Side-chain changes in a nanobody designed against a BON domain-containing protein

The target is a BON domain-containing protein from a Bryobacteraceae bacterium.

Target sequence: MRSLTVLLLGAALSTGVAAQSSDDGRITDEVRRRLAGDPDVKCGACEVDTVNGIVTIRGTVDKEKFRAKAEKLAKKVKGVKGITNELKVKNPL

Starting nanobody, numbered sequentially along the chain: QVQLQESGGGLVQAGGSLRLSCAASGSISDSDDPTWYRQAPGKQREWVATMNDEGDIRYASSVEGRFTLSRDNAKNTVYLQMNSLKPEDTAVYYCNLLTDDASYWGQGTQVTVSS

A model of the two together, with the target as the first chain:
């Protein structure tokens, strides 16, 4: 076990920064999955972006209550620190 | 339509405490998700404390152990007890209520923690 600096590949230092970016990526993927899988929200084509745990959701849903439901679904994802809900209601009445 | 009004902000010295209140114009229930957000100058707004419709409460790591979210449905009010305040807690604090129908926001209350 030479400990041949394999543990010190420099990549580990770069990985620290990438891991922070990966947390936003994981949040985005989980939010997308919940929105797409929900029978009311049906937001498979919705745009989801996460920056430092703040999730932005864009797209269209059928009703205001589904817009609210989308936000509730996103809030359940671990690591979310806030939500900017830019979903539009297709029938705004 | 639900109107929310925050109160209880102000100037406090580091190590002190404040309790924020958020009064709702209508009834609130266990199915409504209260959240306290804060926004410091030049920063994005972030969750501070939130409760989901299953009763789970989540805190930002920076405030966990110091802040306590609670509510009193009989008074239509949500609270944030803030203990052991630090200058880094200085921000405008916003109450948000996420109902089954929509999301509602208060106007915000300033909290300033002096060193």
């Amino acid at each position: 076990m030479r400990s041949l600096t394999v543990l010190l590949l420099g990549a580990a230092l770069s990985t620290g920064v990438a891991a922070q970016s990966s947390d936003d990526g994981r949040i985005t993927d989980e939010v997308r999955r919940r929105l797409a899988g929900d029978p009311d929200v049906k937001c498979g084509a919705c745009e989801v972006d996460t920056v430092n745990g703040i999730v932005t959701i864009r797209g269209t849903v059928d009703k205001e209550k589904f817009r609210a439901k989308a936000e509730k679904l996103a809030k359940k994802v671990k690591g979310v620190k806030g939500i900017t809900n830019e979903l539009k209601v297709k029938n705004p009445l | 339509q639900v109107q929310l009004q925050e109160s209880g902000g102000g100037l406090v010295q580091a190590g002190g405490s404040l309790r924020l209140s958020c009064a709702a114009s209508g009834s609130i229930s266990d199915s409504d998700d209260p959240t306290w957000y804060r926004q410091a100058p030049g920063k994005q707004r972030e969750w501070v404390a939130t409760m989901n419709d299953e009763g789970d409460i989540r805190y930002a790591s920076s405030v966990e152990g110091r802040f306590t979210l609670s509510r009193d449905n009989a008074k239509n009010t949500v609270y944030l007890q803030m203990n052991s305040l630090k200058p880094e807690d200085t921000a405008v604090y916003y109450c948000n209520l996420l109902t089954d129908d929509a999301s509602y926001w208060g106007q915000g209350t300033q909290v300033t923690v002096s060193s």

All structures here are computed models, and the binding outcomes are predictions drawn from them, not measurements.

With Ser103→Gly in the binder's CDR3, predicted affinity increases over the starting design. Serine only grazes target Glu71, and glycine only grazes target Glu64. Elsewhere, binder Arg58 gains a hydrogen bond to the backbone of target Val80, and binder Asp101 forms a backbone-to-backbone bond with target Lys65, while binder Asp33 loses its salt bridge to target Lys72. Glycine's flexibility may let the loop settle differently. This variant becomes the current lead.

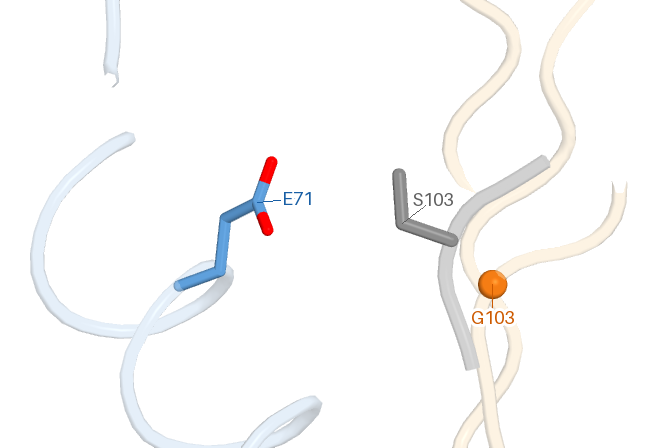
Ser103→Gly near target Glu71, with the old side chain in gray, the new one in orange and target residues in blue. In every panel, a dashed line is a polar contact in that particular model; the description keeps to bonds found in a majority of the models.

For the Asn52→His variant in CDR2, we'd expect binding to be much weaker than the current lead's. Asparagine makes only light contact with target Lys75, yet histidine leaves the complex without a reliable pose. The ring may be hard to accommodate among its present neighbors.

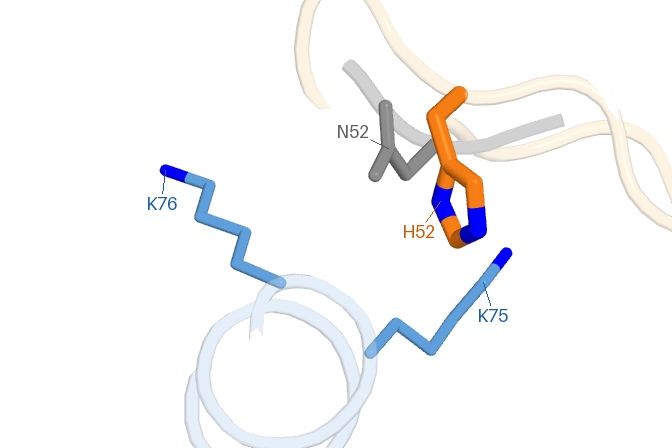
Asn52→His laid onto the earlier pose, with target Lys75 and Lys76.

Predicted binding strength for Ser31→Val, in CDR1, seems far lower than for the current lead. Serine hydrogen-bonds to target Lys72 through its backbone, which valine could also do, but no dependable complex emerges. A purely nonpolar side chain may suit this spot poorly.

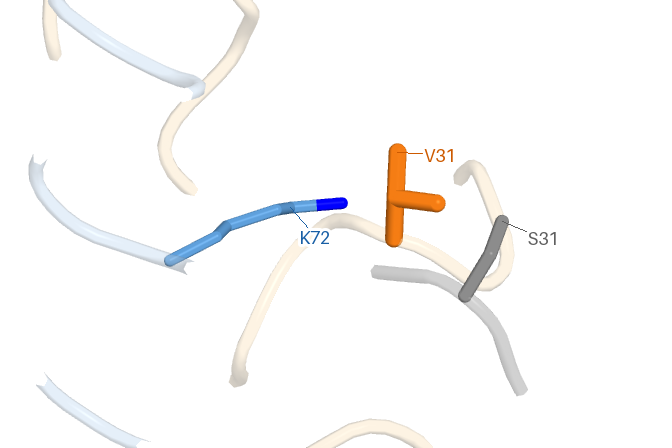
Ser31→Val laid onto the earlier pose, with target Lys72.

The Met51→Tyr variant, in CDR2, is predicted to be a worse binder than the current lead. Both residues make the same backbone hydrogen bond to target Lys75, so the contacts do not explain the decline.

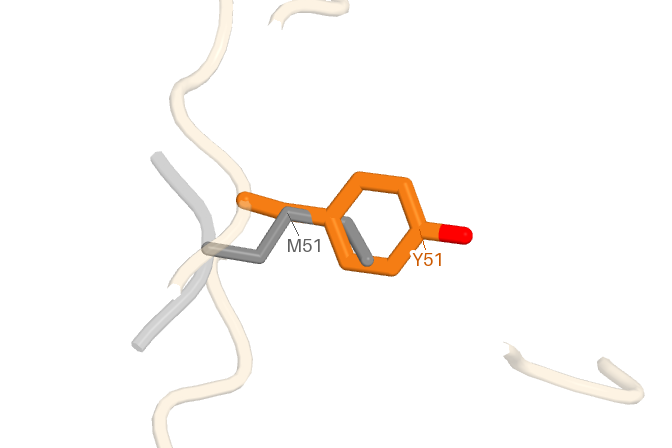
Met51→Tyr, with no target residue close enough to be drawn.

Thr35→Ala in CDR1: a much worse binder, by prediction. Threonine hydrogen-bonds to target Lys75 in the starting design and only brushes it in the current lead, while alanine keeps no steady contact. The loss is large for so faint a touch, so threonine may also support the binder's local shape.

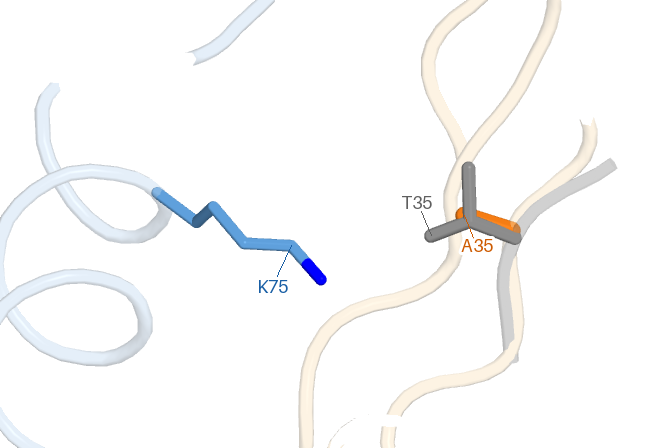
Thr35→Ala beside target Lys75.

Modeled next is Ser31→Thr, which appears to leave binding about unchanged. The backbone bond to target Lys72 persists, and binder Asp33 regains its salt bridge to that lysine. Threonine is shaped like valine but has serine's hydroxyl, which suggests that polarity matters more than branching here. The current lead keeps serine.

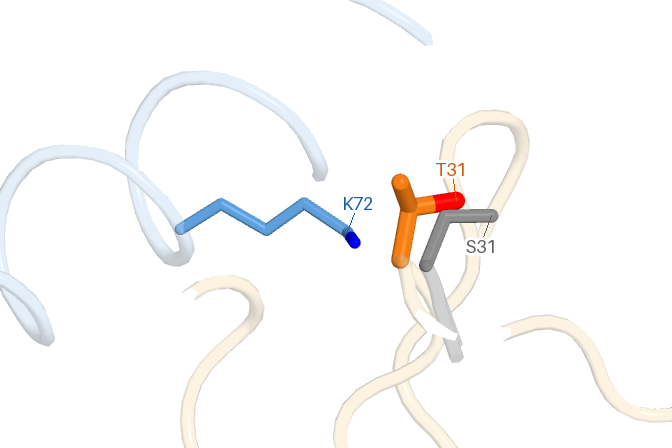
Ser31→Thr beside target Lys72.

Following Glu54→Trp in CDR2, predicted affinity falls sharply from that of the current lead. Glutamate sits at the edge of contact with target Lys76, and tryptophan gives no credible pose. Trading a negative charge for a bulky ring probably works against this lysine-rich surface.

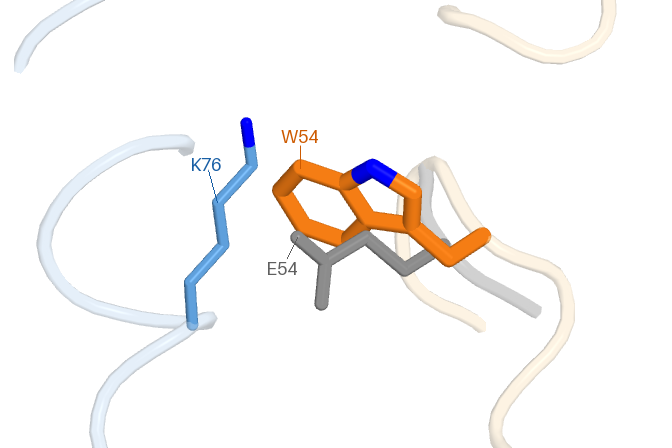
Glu54→Trp laid onto the earlier pose, with target Lys76.

For Thr99→Trp in CDR3, we'd expect far weaker binding than the current lead's. Threonine lightly touches Ala68 and Lys72 on the target's helix, whereas the variant has no trustworthy placement. A light contact need not mean spare room, and tryptophan may crowd the interface.

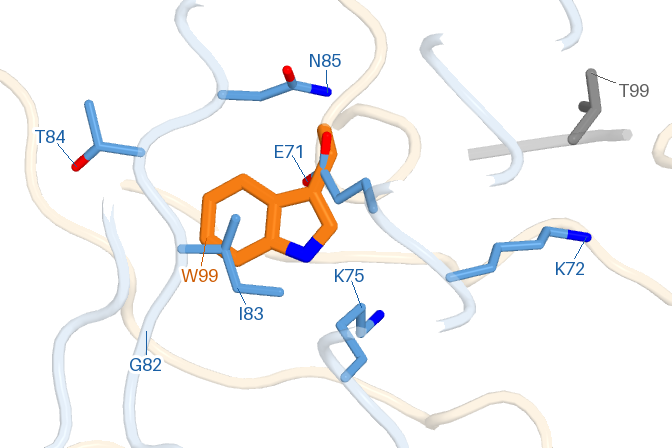
Thr99→Trp laid onto the earlier pose, with target residues including Glu71, Lys72, Lys75 and Ile83.

Binding for Leu98→His, also in CDR3, looks much weaker in the model than for the current lead. Leucine rests against target Ala68, Glu71 and Lys72, and with histidine the pose becomes uncertain. Even charged residues have nonpolar stems, which a leucine probably covers better than a polar ring does.

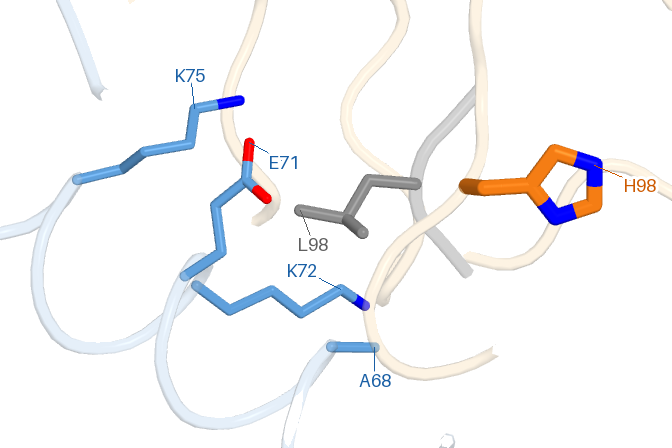
Leu98→His laid onto the earlier pose, with target Ala68, Glu71, Lys72 and Lys75.

The Leu98→Trp variant is a far worse predicted binder than the current lead. Leucine's packing on the helix gives way to an unresolved complex. Tryptophan offers ample hydrophobic surface, but is likely too large and rigid for this site.

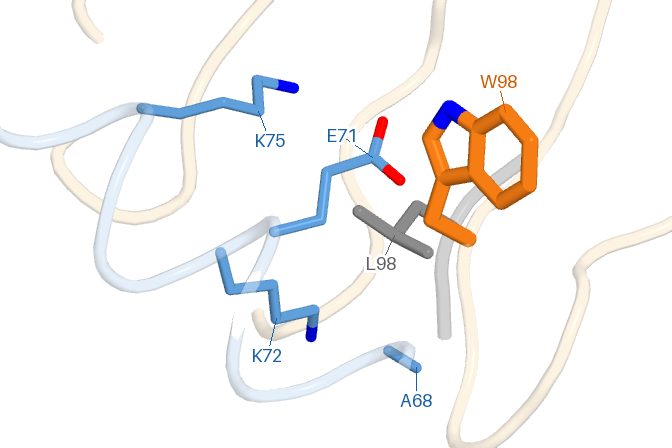
Leu98→Trp laid onto the earlier pose, with target Ala68, Glu71, Lys72 and Lys75.

Leu98→Tyr: a much worse binder in the model. Again no reliable arrangement replaces leucine's contacts with the helix. A flat ring appears to be a poor substitute for a compact, branched side chain, even with a hydroxyl to offer nearby charges.

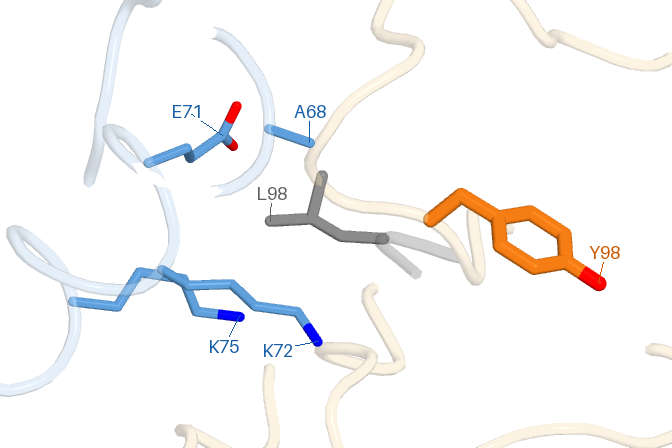
Leu98→Tyr laid onto the earlier pose, with target Ala68, Glu71, Lys72 and Lys75.

Here the model carries Arg58→Pro in CDR2, which appears to impair binding severely. Arginine hydrogen-bonds to the backbone of target Lys75, Val77 and Val80, where the helix gives way to a loop. Proline cannot donate hydrogen bonds and constrains the binder's backbone, and either could explain why no convincing pose forms.

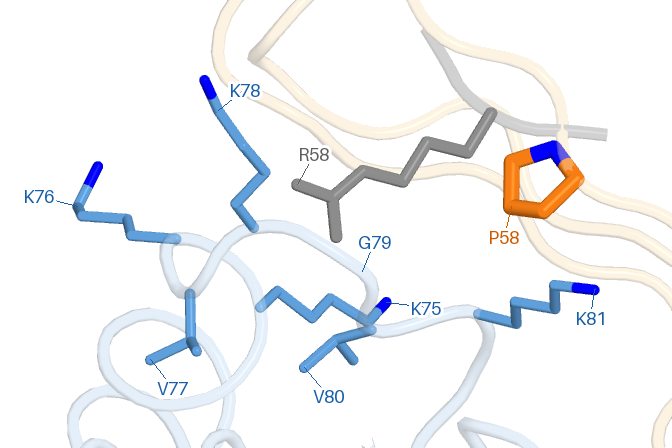
Arg58→Pro near the target stretch from Lys75 to Lys81.

After Thr50→Ser in CDR2, computed affinity drops steeply relative to the current lead. Threonine hydrogen-bonds to target Lys75, and although serine keeps the hydroxyl, the complex is no longer well defined. In this arrangement, the methyl group may help hold that hydroxyl in position.

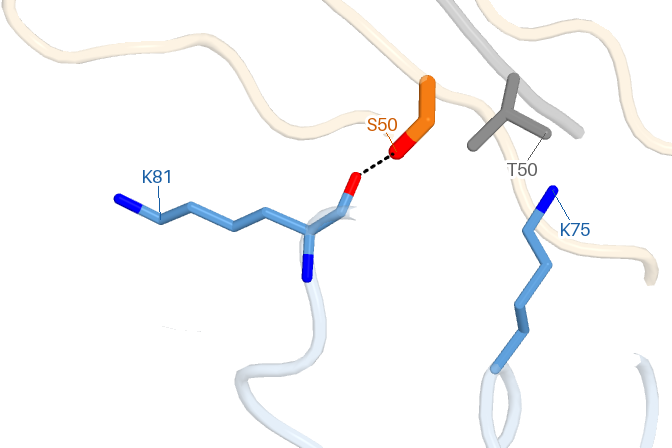
Thr50→Ser beside target Lys75 and Lys81.

For Leu98→Met, we'd expect binding to be much weaker than the current lead's. Methionine is hydrophobic and close to leucine in size, yet it too yields no dependable pose on the helix. Taken with the ring replacements, this suggests that leucine's particular shape matters.

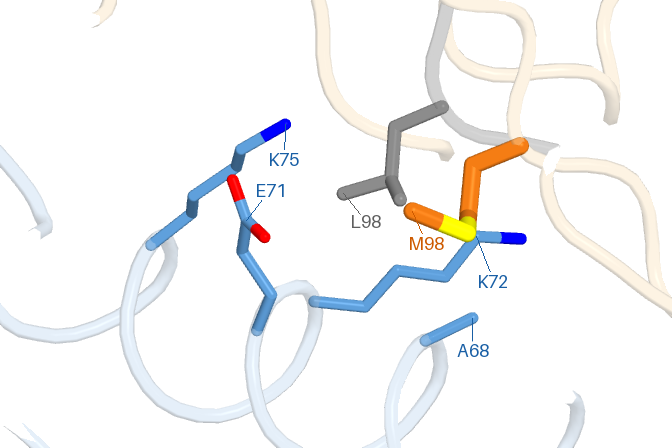
Leu98→Met beside target Ala68, Glu71, Lys72 and Lys75.

Predicted binding strength for Arg58→Lys seems higher than for the current lead. Lysine makes the same hydrogen bonds to the backbone of target Lys75, Val77 and Val80, so the contacts alone do not account for the gain. Its compact ammonium group may fit better among the carbonyl oxygens at the helix end. This variant, with Gly103 and Lys58, becomes the current lead.

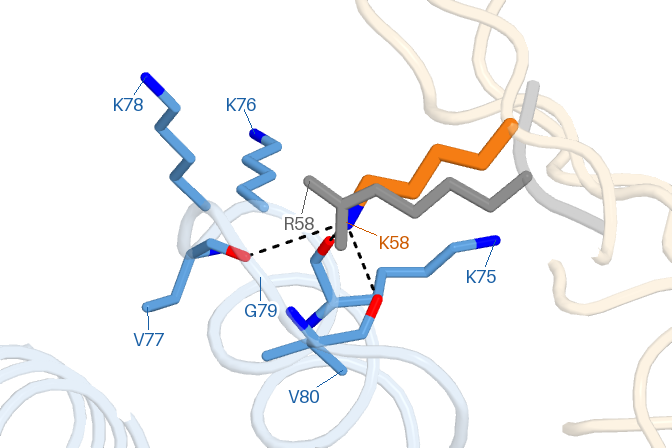
Arg58→Lys near the target stretch from Lys75 to Val80.

The Asn52→His variant, now built on Lys58, is predicted to bind far worse than the current lead. Asparagine skims target Lys75 and Lys76, and histidine again leaves the placement uncertain. Lysine at binder position 58 is evidently not enough to accommodate it.

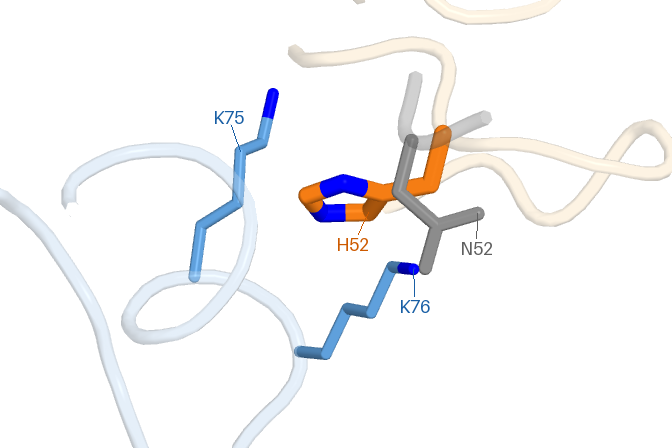
Asn52→His in the Lys58 design, laid onto the earlier pose, with target Lys75 and Lys76.

Thr50→Ser + Asn52→His + Gly103→Ser: a better predicted binder, and now the current lead. Binder His52 packs against target Lys75, Val80 and Lys81 and hydrogen-bonds to the Lys81 backbone, well beyond asparagine's light touch. Binder Ser50 gives up threonine's bond to target Lys75 and merely brushes Lys75 and Lys81. Restored binder Ser103 hydrogen-bonds to target Arg67, where glycine had no steady contact.

The surrounding interface shifts too. Framework Tyr37 gains a hydrogen bond to the backbone of target Ile83, and framework Trp47 leaves target Lys75 and Val80 while picking up target Ile54. Binder Lys58 now packs against target Lys81, and binder Asp33 stops packing against target Lys72. Since Ser50 and His52 each fared badly alone, the replacements seem to depend on one another. Perhaps the smaller serine makes room for histidine, but no single replacement can take the credit.

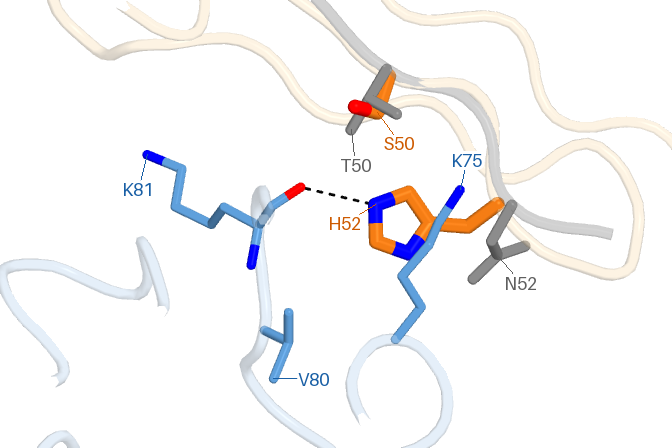
Asn52→His and Thr50→Ser with target Lys75, Val80 and Lys81, the old binder laid onto the new pose.

Modeling His52→Lys + Tyr59→Phe + Asp101→Ser suggests greatly impaired binding, and the current lead stands. In the lead, His52 lies against target Lys75, Val80 and Lys81, the Tyr59 backbone bonds to target Lys81, and Asp101 makes both a backbone bond and a salt bridge with target Lys65. The variant has no reliable pose. Adding a positive charge among lysines and removing a salt bridge are both plausible causes, but the three replacements cannot be separated.

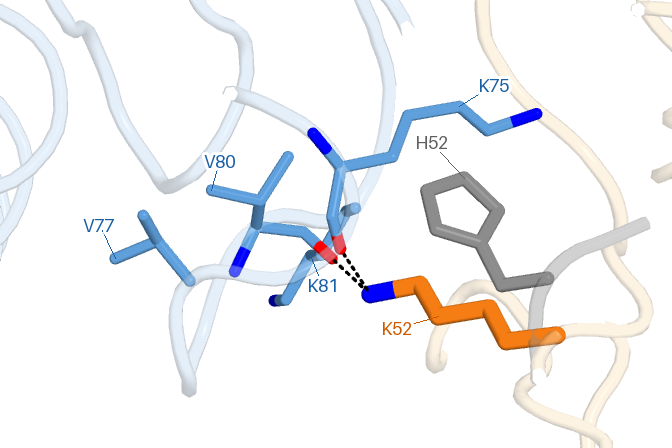
His52→Lys near target Lys75, Val77, Val80 and Lys81.

The best design overall carries Thr50→Ser + Asn52→His + Arg58→Lys, with position 103 back at serine. It is predicted to bind far better than the starting nanobody, and its interface is modeled with confidence.

Final sequence: QVQLQESGGGLVQAGGSLRLSCAASGSISDSDDPTWYRQAPGKQREWVASMHDEGDIKYASSVEGRFTLSRDNAKNTVYLQMNSLKPEDTAVYYCNLLTDDASYWGQGTQVTVSS

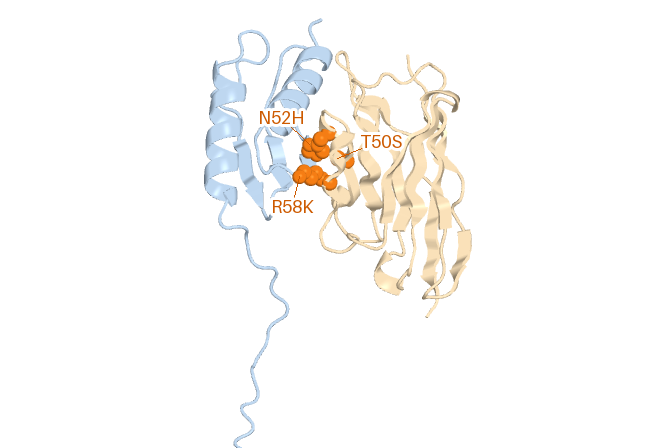
The whole final complex, with the target in pale blue, the binder in pale orange and side chains that differ from the start as orange spheres.

The predictions favor a binder that meets the target's lysine-rich helix with acidic side chains. Binder Asp33, Asp53, Asp100 and Asp101 pair with target Lys75, Lys76, Lys72 and Lys65, respectively. Binder Leu98 supplies a branched nonpolar fit against target Ala68, Glu71 and Lys72 that no tested replacement matches. At the target's neighboring loop and strands, the models favor packing and backbone hydrogen bonds from binder Tyr37, Trp47, His52 and Tyr59, with lysine at 58. Histidine at 52 is favored only in company with Ser50 and Ser103.

The predictions also favor keeping a small hydroxyl-bearing residue at binder position 31, along with Thr35, Met51, Glu54 and Thr99. They argue against aromatic rings at 51, 54, 98 and 99, proline at 58, and changing 50 or 52 alone.